# Designing an antibody Fv against archaeal Rpo4

The target is Rpo4, a subunit of the archaeal DNA-directed RNA polymerase. The site spans helical residues, many of them lysines, and adjoining loops.

Target sequence: MNPQIISEEAVSIYNMSKELKKIKKRDGELNIRTKKLEEYLNSFLNLKQEQAEELEKELVKLDVPRLKEMYIKKIIDLMPSTSDELKLILNAYPITVSKKNLDKIVSVLKKYIPKETN

Starting Fv: VH: EVQLEQSGAELMKPGASVKISCKATGYDSTINFIEWIKQRPGHSLEWIGEIFTDTGKTYYNEKVKGKVTFTADASSNTAYMQLSSLTSEDSAVYYCARQDALMRYWGQGTTLTVSS VL: DIELTQSPATLSVTPGDSVSLSCRASQSVENALHWYQQKSHESPRLLIKYASTRASGIPSRFSGSGSGTDFTLSINSVETEDFGVYFCQQSENDEETFGGGTKLDIK

In silico complex, binder last:
Amino acid sequence: MNPQIISEEAVSIYNMSKELKKIKKRDGELNIRTKKLEEYLNSFLNLKQEQAEELEKELVKLDVPRLKEMYIKKIIDLMPSTSDELKLILNAYPITVSKKNLDKIVSVLKKYIPKETN
Amino acid sequence: EVQLEQSGAELMKPGASVKISCKATGYDSTINFIEWIKQRPGHSLEWIGEIFTDTGKTYYNEKVKGKVTFTADASSNTAYMQLSSLTSEDSAVYYCARQDALMRYWGQGTTLTVSS
Amino acid sequence: DIELTQSPATLSVTPGDSVSLSCRASQSVENALHWYQQKSHESPRLLIKYASTRASGIPSRFSGSGSGTDFTLSINSVETEDFGVYFCQQSENDEETFGGGTKLDIK
Repeated sequence: MNPQIISEEAVSIYNMSKELKKIKKRDGELNIRTKKLEEYLNSFLNLKQEQAEELEKELVKLDVPRLKEMYIKKIIDLMPSTSDELKLILNAYPITVSKKNLDKIVSVLKKYIPKETN
Repeated sequence: EVQLEQSGAELMKPGASVKISCKATGYDSTINFIEWIKQRPGHSLEWIGEIFTDTGKTYYNEKVKGKVTFTADASSNTAYMQLSSLTSEDSAVYYCARQDALMRYWGQGTTLTVSS
Repeated sequence: DIELTQSPATLSVTPGDSVSLSCRASQSVENALHWYQQKSHESPRLLIKYASTRASGIPSRFSGSGSGTDFTLSINSVETEDFGVYFCQQSENDEETFGGGTKLDIK
């Protein structure tokens, strides 16, 4: 178990993912512990860069009033699954989004949320 | 090219029901929201509502609740608007439309005439 | 409902003239006001989005300005193809509303 190594120094999820990719490239595969860590980190990195770029274009096309590019990028980073979650994210910004527009954004996001088997 | 093709003109009697279709062709499939807009002769445009064609979720102008029902068939990229209990006040051109960033695409319009 | 009042109701001009069309909202719509052109027997065409941004393919002779409650559509050097009816529309709330229109006629 390596939780104590992490407690000595803060390691970002991004840095951990980069280190795991280096180990995988070096060794050809990950051991059982690092595979579990990779699976955990991948749950936070739900989208490939291609999918994130396409999702951004779709959100822009919705024509939501005053929805700035930086807000769209934050939405994509967090991938809220409900309009209530989306509203909480947007409450950090000086914007009010109508119920219909929250629902539109969530509808588009649902196309990109991975579905579990069953 | 993006196109919204609507069904043809309708001549109906008061009290009847009518269903108008709007088929999307050649457009970016990432936009799944179809709006409906009414224009009576000599009047401005009036937003009726919107349907999310992939989920079937609908939003209606409060002034038309009970008059209008939206449905959609995602497999054929077709949205439908049904008007019930027709009166002469329902005589108008009905447009479907969709937003796409700095564009709004409109169907050609469907003329509905309600006459006894 | 947010009411949009357009003026004048009709404007008669000669090709080559420059004109301004007014739209006034009953309450602030910030920049969520858009302009459409409708020619006889045609569907509306979006000209200006968010008060001042031209839609794709719209000639530069069309420009928009304003914010809050007072908005203007300007047409520099009107061409014969510009005659028709012009509508403003707000999207500040979910229930969109349109102005009553300004008819641009040839003098």

All structures and binding effects here are computed, and none has been measured. Numbering runs sequentially along each chain. Binder residues are marked VH or VL, and unmarked residues belong to the target. Each trial is compared with the baseline, the best design so far.

## The CDR-H2 and CDR-L3 contacts

Q: What does VH T30N + VH F52R + VL D94S do?

A: The calculation strongly disfavors it. In the baseline, VH Phe52 packs against Asp103 and Lys104, VL Asp94 hydrogen-bonds to Ser98 and the Lys100 backbone, and VH Thr30 grazes Lys111. The variant has no reliable pose, so its contacts cannot be read, though arginine may be repelled by the nearby lysines.

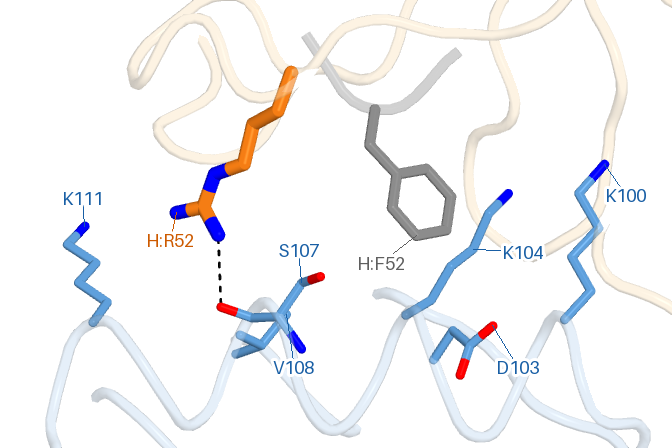
VH F52R near Asp103 and Lys104, with the old side chain gray, the new one orange and target residues blue. Each close-up shows one of several predicted models, with close polar atoms joined by dashes; the text follows the consensus of the predictions, so the two can differ.

Q: How does VH F52L + VH D54N + VL D94H fare?

A: It is much less likely to bind, by the model, and again cannot be placed with confidence. VH Asp54 only brushed Ser107, so suspicion falls on the lost VH Phe52 ring and VL Asp94 carboxylate, though neither change is isolated.

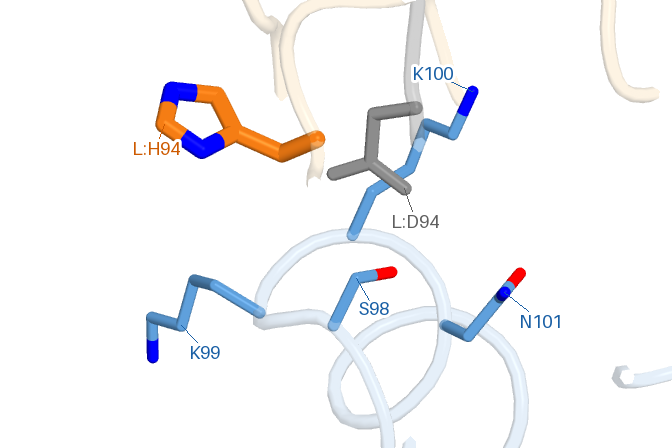
VL D94H beside Ser98, Lys99 and Lys100.

## Around Lys61, Pro65 and Arg66

Q: What follows from VH D100E + VL E30Q + VL E92Q?

A: Predicted stability is about unchanged. The longer VH Glu100 gains a salt bridge to Lys61, but both VL mutations give up salt bridges to Arg66. VL Gln92 hydrogen-bonds to it instead, VL Gln30 hardly reaches it, and VH Ala101 stops packing on Lys61. Gains and losses may cancel.

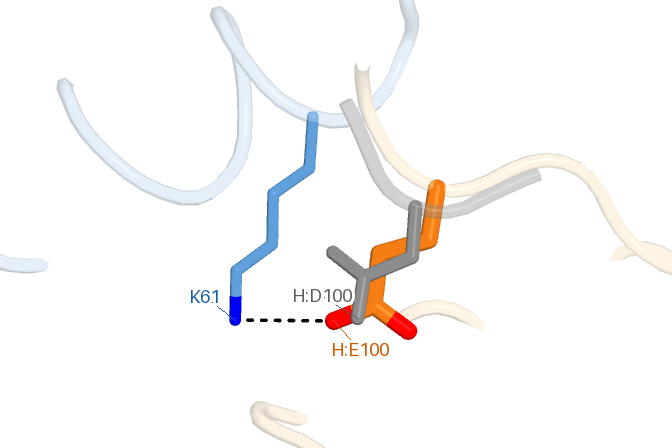
VH D100E beside Lys61.

Q: What about VH D100E + VH A101G + VL E30Q?

A: This is predicted to stabilize the complex and becomes the baseline. VH Glu100 again pairs with Lys61, while VH Gly101 keeps the backbone hydrogen bond to it, which needs no side chain. VL Gln30 and VL Asn31 hydrogen-bond to Arg66. The difference from the previous trial points to the glycine, the retained VL Glu92, or both.

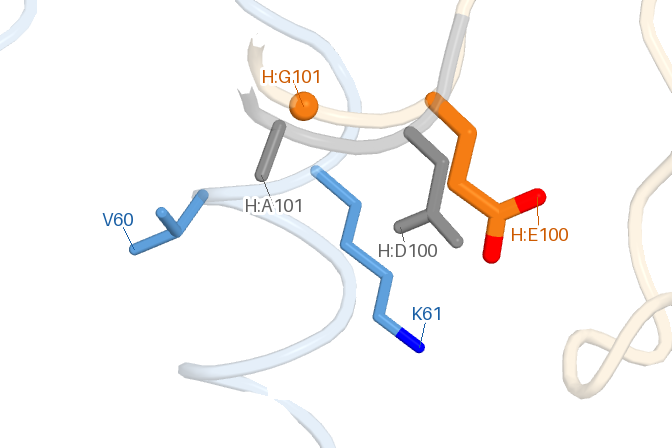
VH A101G and VH D100E near Val60 and Lys61.

Q: What is the effect of VH T55D + VH L102R + VL A32V?

A: The calculation favors it, and all three mutations carry forward. VL Val32 packs on Pro65 as alanine did, offering more nonpolar surface. VH Arg102 just reaches the oppositely charged Asp63, and VH Asp55, like the threonine, skims Ser107. Elsewhere, VH Thr30 gains contact with Glu58 and VH Ile31 with Ser107, while the VH Glu100 salt bridge lapses. No single contact explains the gain.

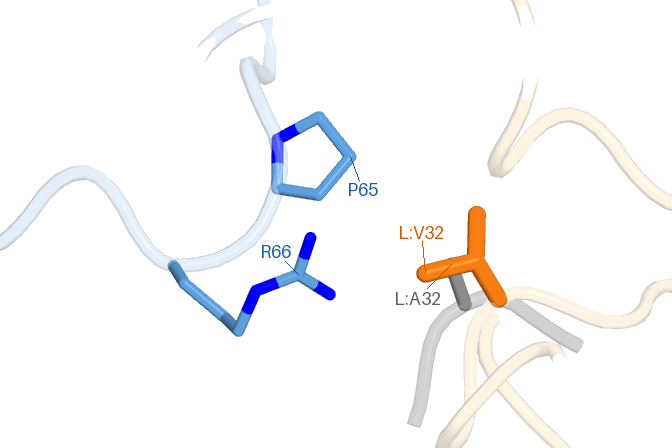
VL A32V beside Pro65 and Arg66.

## The helix from Lys99 to Lys111

Q: What happens with VH E50F + VH D55G + VL D94Q?

A: It is predicted to destabilize the complex greatly. VH Phe50 packs on Lys100 and Lys104 but cannot replace glutamate's salt bridges to them, probably leaving their charges poorly compensated. VL Gln94 bonds to the backbone of Lys99 and Lys100 but loses Ser98, and VH Gly55 has no lasting contact.

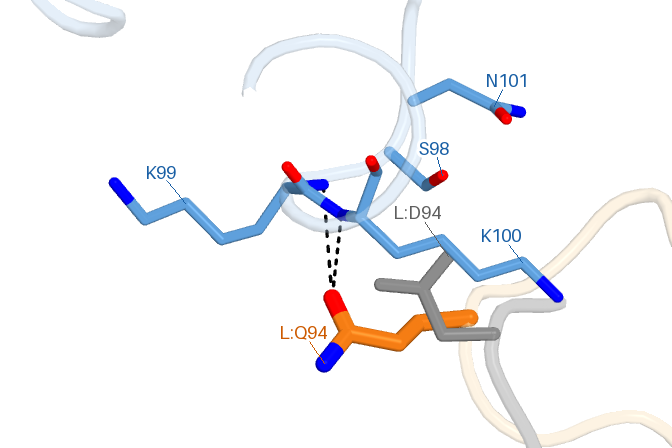
VL D94Q beside Ser98, Lys99 and Lys100.

Q: How does VH F52Q + VH Q99Y + VH E100D compare?

A: By the model, it is less likely to bind. VH Gln52 packs on Lys104 but loses Asp103, perhaps for want of a broad ring. VH Tyr99 trades a hydrogen bond to the Leu62 backbone for contact with Asp63, and either acid at VH 100 only grazes Lys61. The salt bridge from VH Asp54 to Lys111 also disappears.

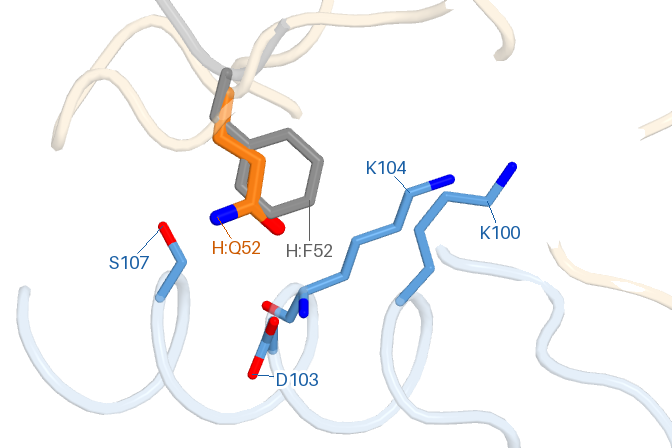
VH F52Q near Asp103 and Lys104.

Q: What does VH I31V + VH K57I + VL N31D change?

A: The model finds it more likely to bind, making it the new baseline. VH Ile57 gives up packing on Asp103 but removes a positive charge near Lys99, plausibly easing repulsion. The smaller VH Val31 keeps Val108 and Lys111, while VH Phe33 takes over Ser107. VH Ser29 and VH Thr30 gain hydrogen bonds to Glu58, and VL Asp31 lightly touches Arg66.

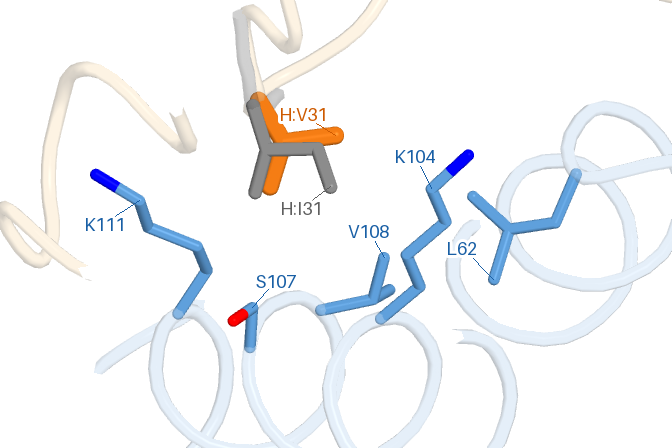
VH I31V near Ser107, Val108 and Lys111.

Q: Where does VH Q99D + VL Q30D + VL D94S lead?

A: It is disfavored by the calculation, despite new salt bridges from VH Asp99 to Lys104 and VL Asp30 to Arg66. VL Ser94 keeps backbone bonds with Lys100 but loses its packing there and the Ser98 bond. The VH Gln99 bond to Leu62 goes, as does a salt bridge the baseline now makes between VH Arg102 and Asp63. Added charge pairs apparently cannot repay these losses.

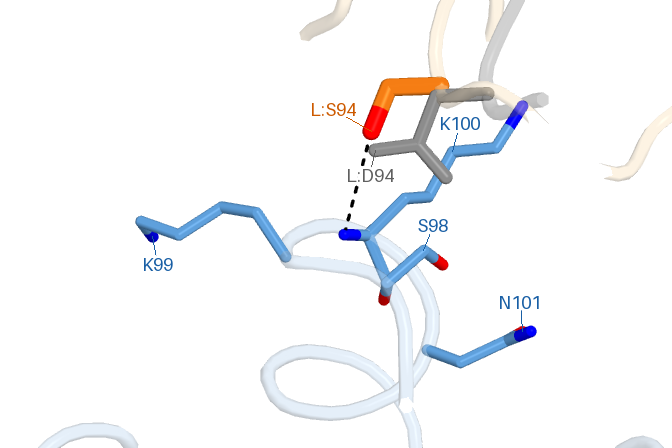
VL D94S beside Ser98 and Lys100.

Q: What comes of VH E50W + VH Q99K + VL Q30H?

A: The prediction is a large destabilization. Like phenylalanine, VH Trp50 packs on Lys100 and Lys104 without balancing their charge, suggesting that this position needs an acid. VH Lys99 loses the Leu62 bond and barely meets Lys61, while VL His30 loosens from Arg66.

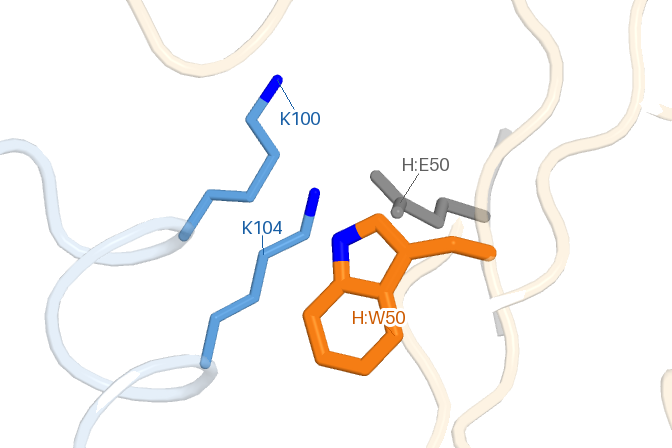
VH E50W beside Lys100 and Lys104.

## CDR-H1 and its neighbors

Q: How does the calculation rate VH F33I + VH E100I + VL Q30G?

A: It is heavily disfavored. VH Phe33 spans Leu62, Lys104 and Ser107, whereas isoleucine reaches only Lys104. VH Ile100 cannot form the baseline's restored salt bridge to Lys61, and VL Gly30 has no side chain to lay against Arg66. Any of these losses could contribute.

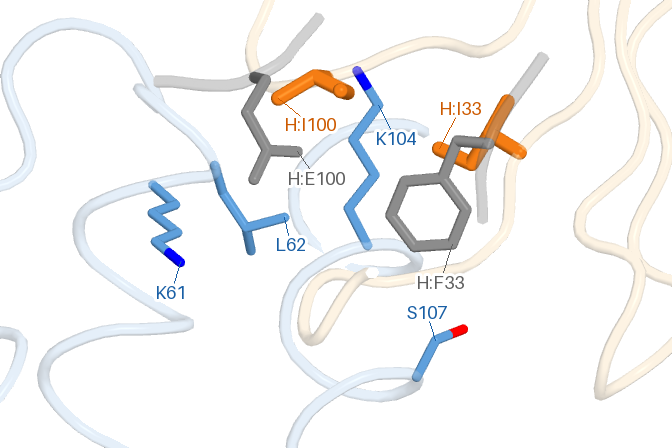
VH F33I and VH E100I near Lys61, Leu62, Lys104 and Ser107.

Q: What results from VH D28T + VH R102K + VL N93G?

A: Predicted binding stays about level, and the baseline stands. VH Thr28 replaces a salt bridge to Lys61 with a hydrogen bond, and VH Lys102 pairs with Asp63 as arginine did. VL Gly93 brushes Ser98. New contacts from VH Tyr59 and VL Asp94 to Lys99 may offset the losses, which include the VH Glu100 salt bridge.

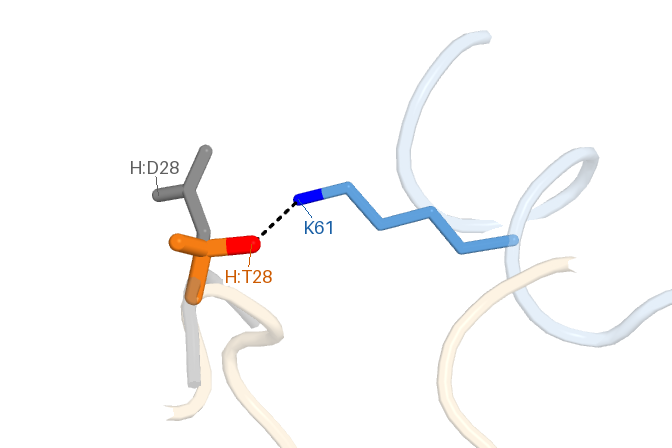
VH D28T beside Lys61.

Q: What does the model make of VH S29T + VH F52Y + VH Y59F?

A: It predicts a less stable complex. VH Tyr52 moves from Lys100, Asp103 and Lys104 to Ser107 and Val108, so even an added hydroxyl may disturb the ring's fit. VH Phe59 packs more widely but lacks the hydroxyl that bonded to Asp103, and VH Thr29 loses Glu58.

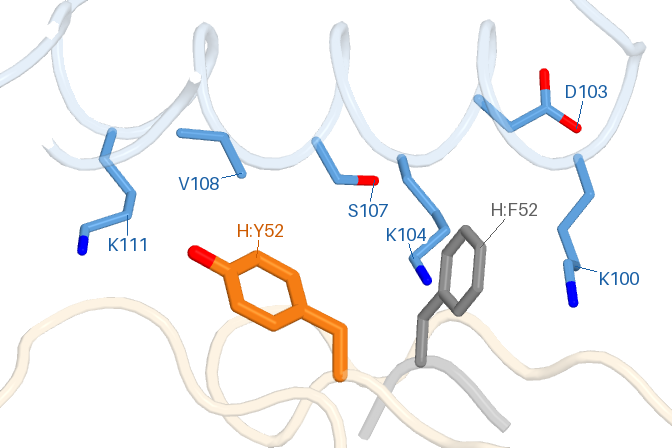
VH F52Y near Asp103, Lys104, Ser107 and Val108.

Q: How does VH S29P + VH F33I + VH D55S turn out?

A: It is far less likely to bind, by the model. VH Ile33 again reaches only Lys104, strengthening the inference that the ring matters. VH Pro29 and neighboring VH Thr30 lose their hydrogen bonds to Glu58, and VH Ser55 drops the one aspartate now makes to Ser107.

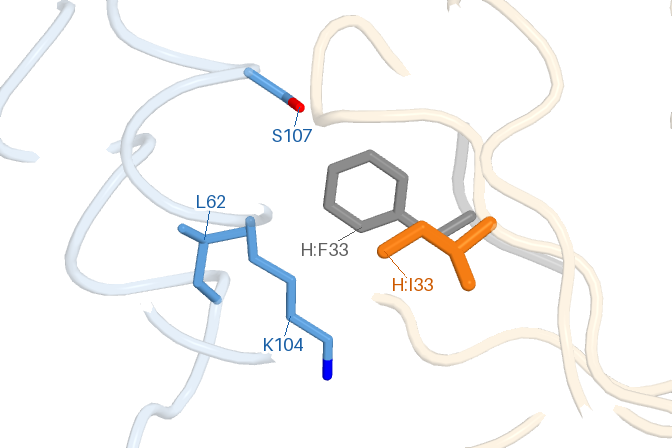
VH F33I near Leu62, Lys104 and Ser107.

## The whole interface

The best design comes from the eighth trial. It carries VH I31V + T55D + K57I + D100E + A101G + L102R and VL E30Q + N31D + A32V. Its interface is confidently modelled, and the calculation favors it strongly over the start.

Final Fv: VH: EVQLEQSGAELMKPGASVKISCKATGYDSTVNFIEWIKQRPGHSLEWIGEIFTDDGITYYNEKVKGKVTFTADASSNTAYMQLSSLTSEDSAVYYCARQEGRMRYWGQGTTLTVSS VL: DIELTQSPATLSVTPGDSVSLSCRASQSVQDVLHWYQQKSHESPRLLIKYASTRASGIPSRFSGSGSGTDFTLSINSVETEDFGVYFCQQSENDEETFGGGTKLDIK

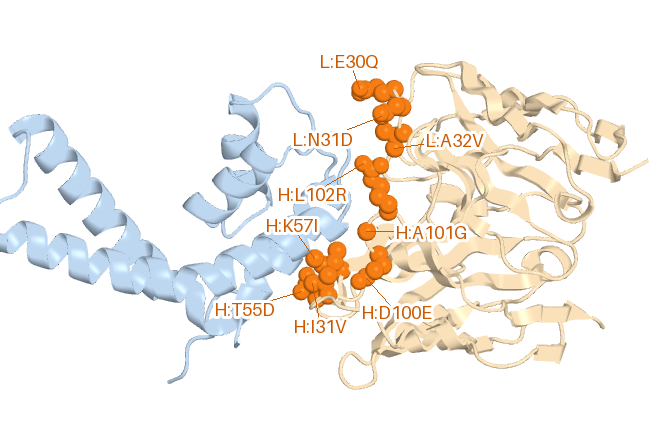
The final complex, with the target pale blue, the binder pale orange and side chains that differ from the start as orange spheres.

Because mutations came in groups, each position's role is an inference. The predictions favor acids facing the target's positive charges: VH Glu50 at Lys100 and Lys104, VH Asp54 at Lys111, VH Glu100 at Lys61 and VL Glu92 at Arg66. Asp63 is met by VL Lys49, VL Tyr50 and either arginine or lysine at VH 102.

They also favor phenylalanine at VH 33 and VH 52 for packing, with compact valines at VH 31 against Val108 and VL 32 against Pro65. Hydrogen bonds call for VH Ser29 and VH Thr30 at Glu58, VH Tyr59 at Asp103, VH Gln99 at the Leu62 backbone and VL Asp94 at Ser98 and Lys100.

The predictions argue against aromatics at VH 50, replacing either phenylalanine or VL Asp94, keeping a positive charge near Lys99, and adding salt bridges at the cost of established contacts.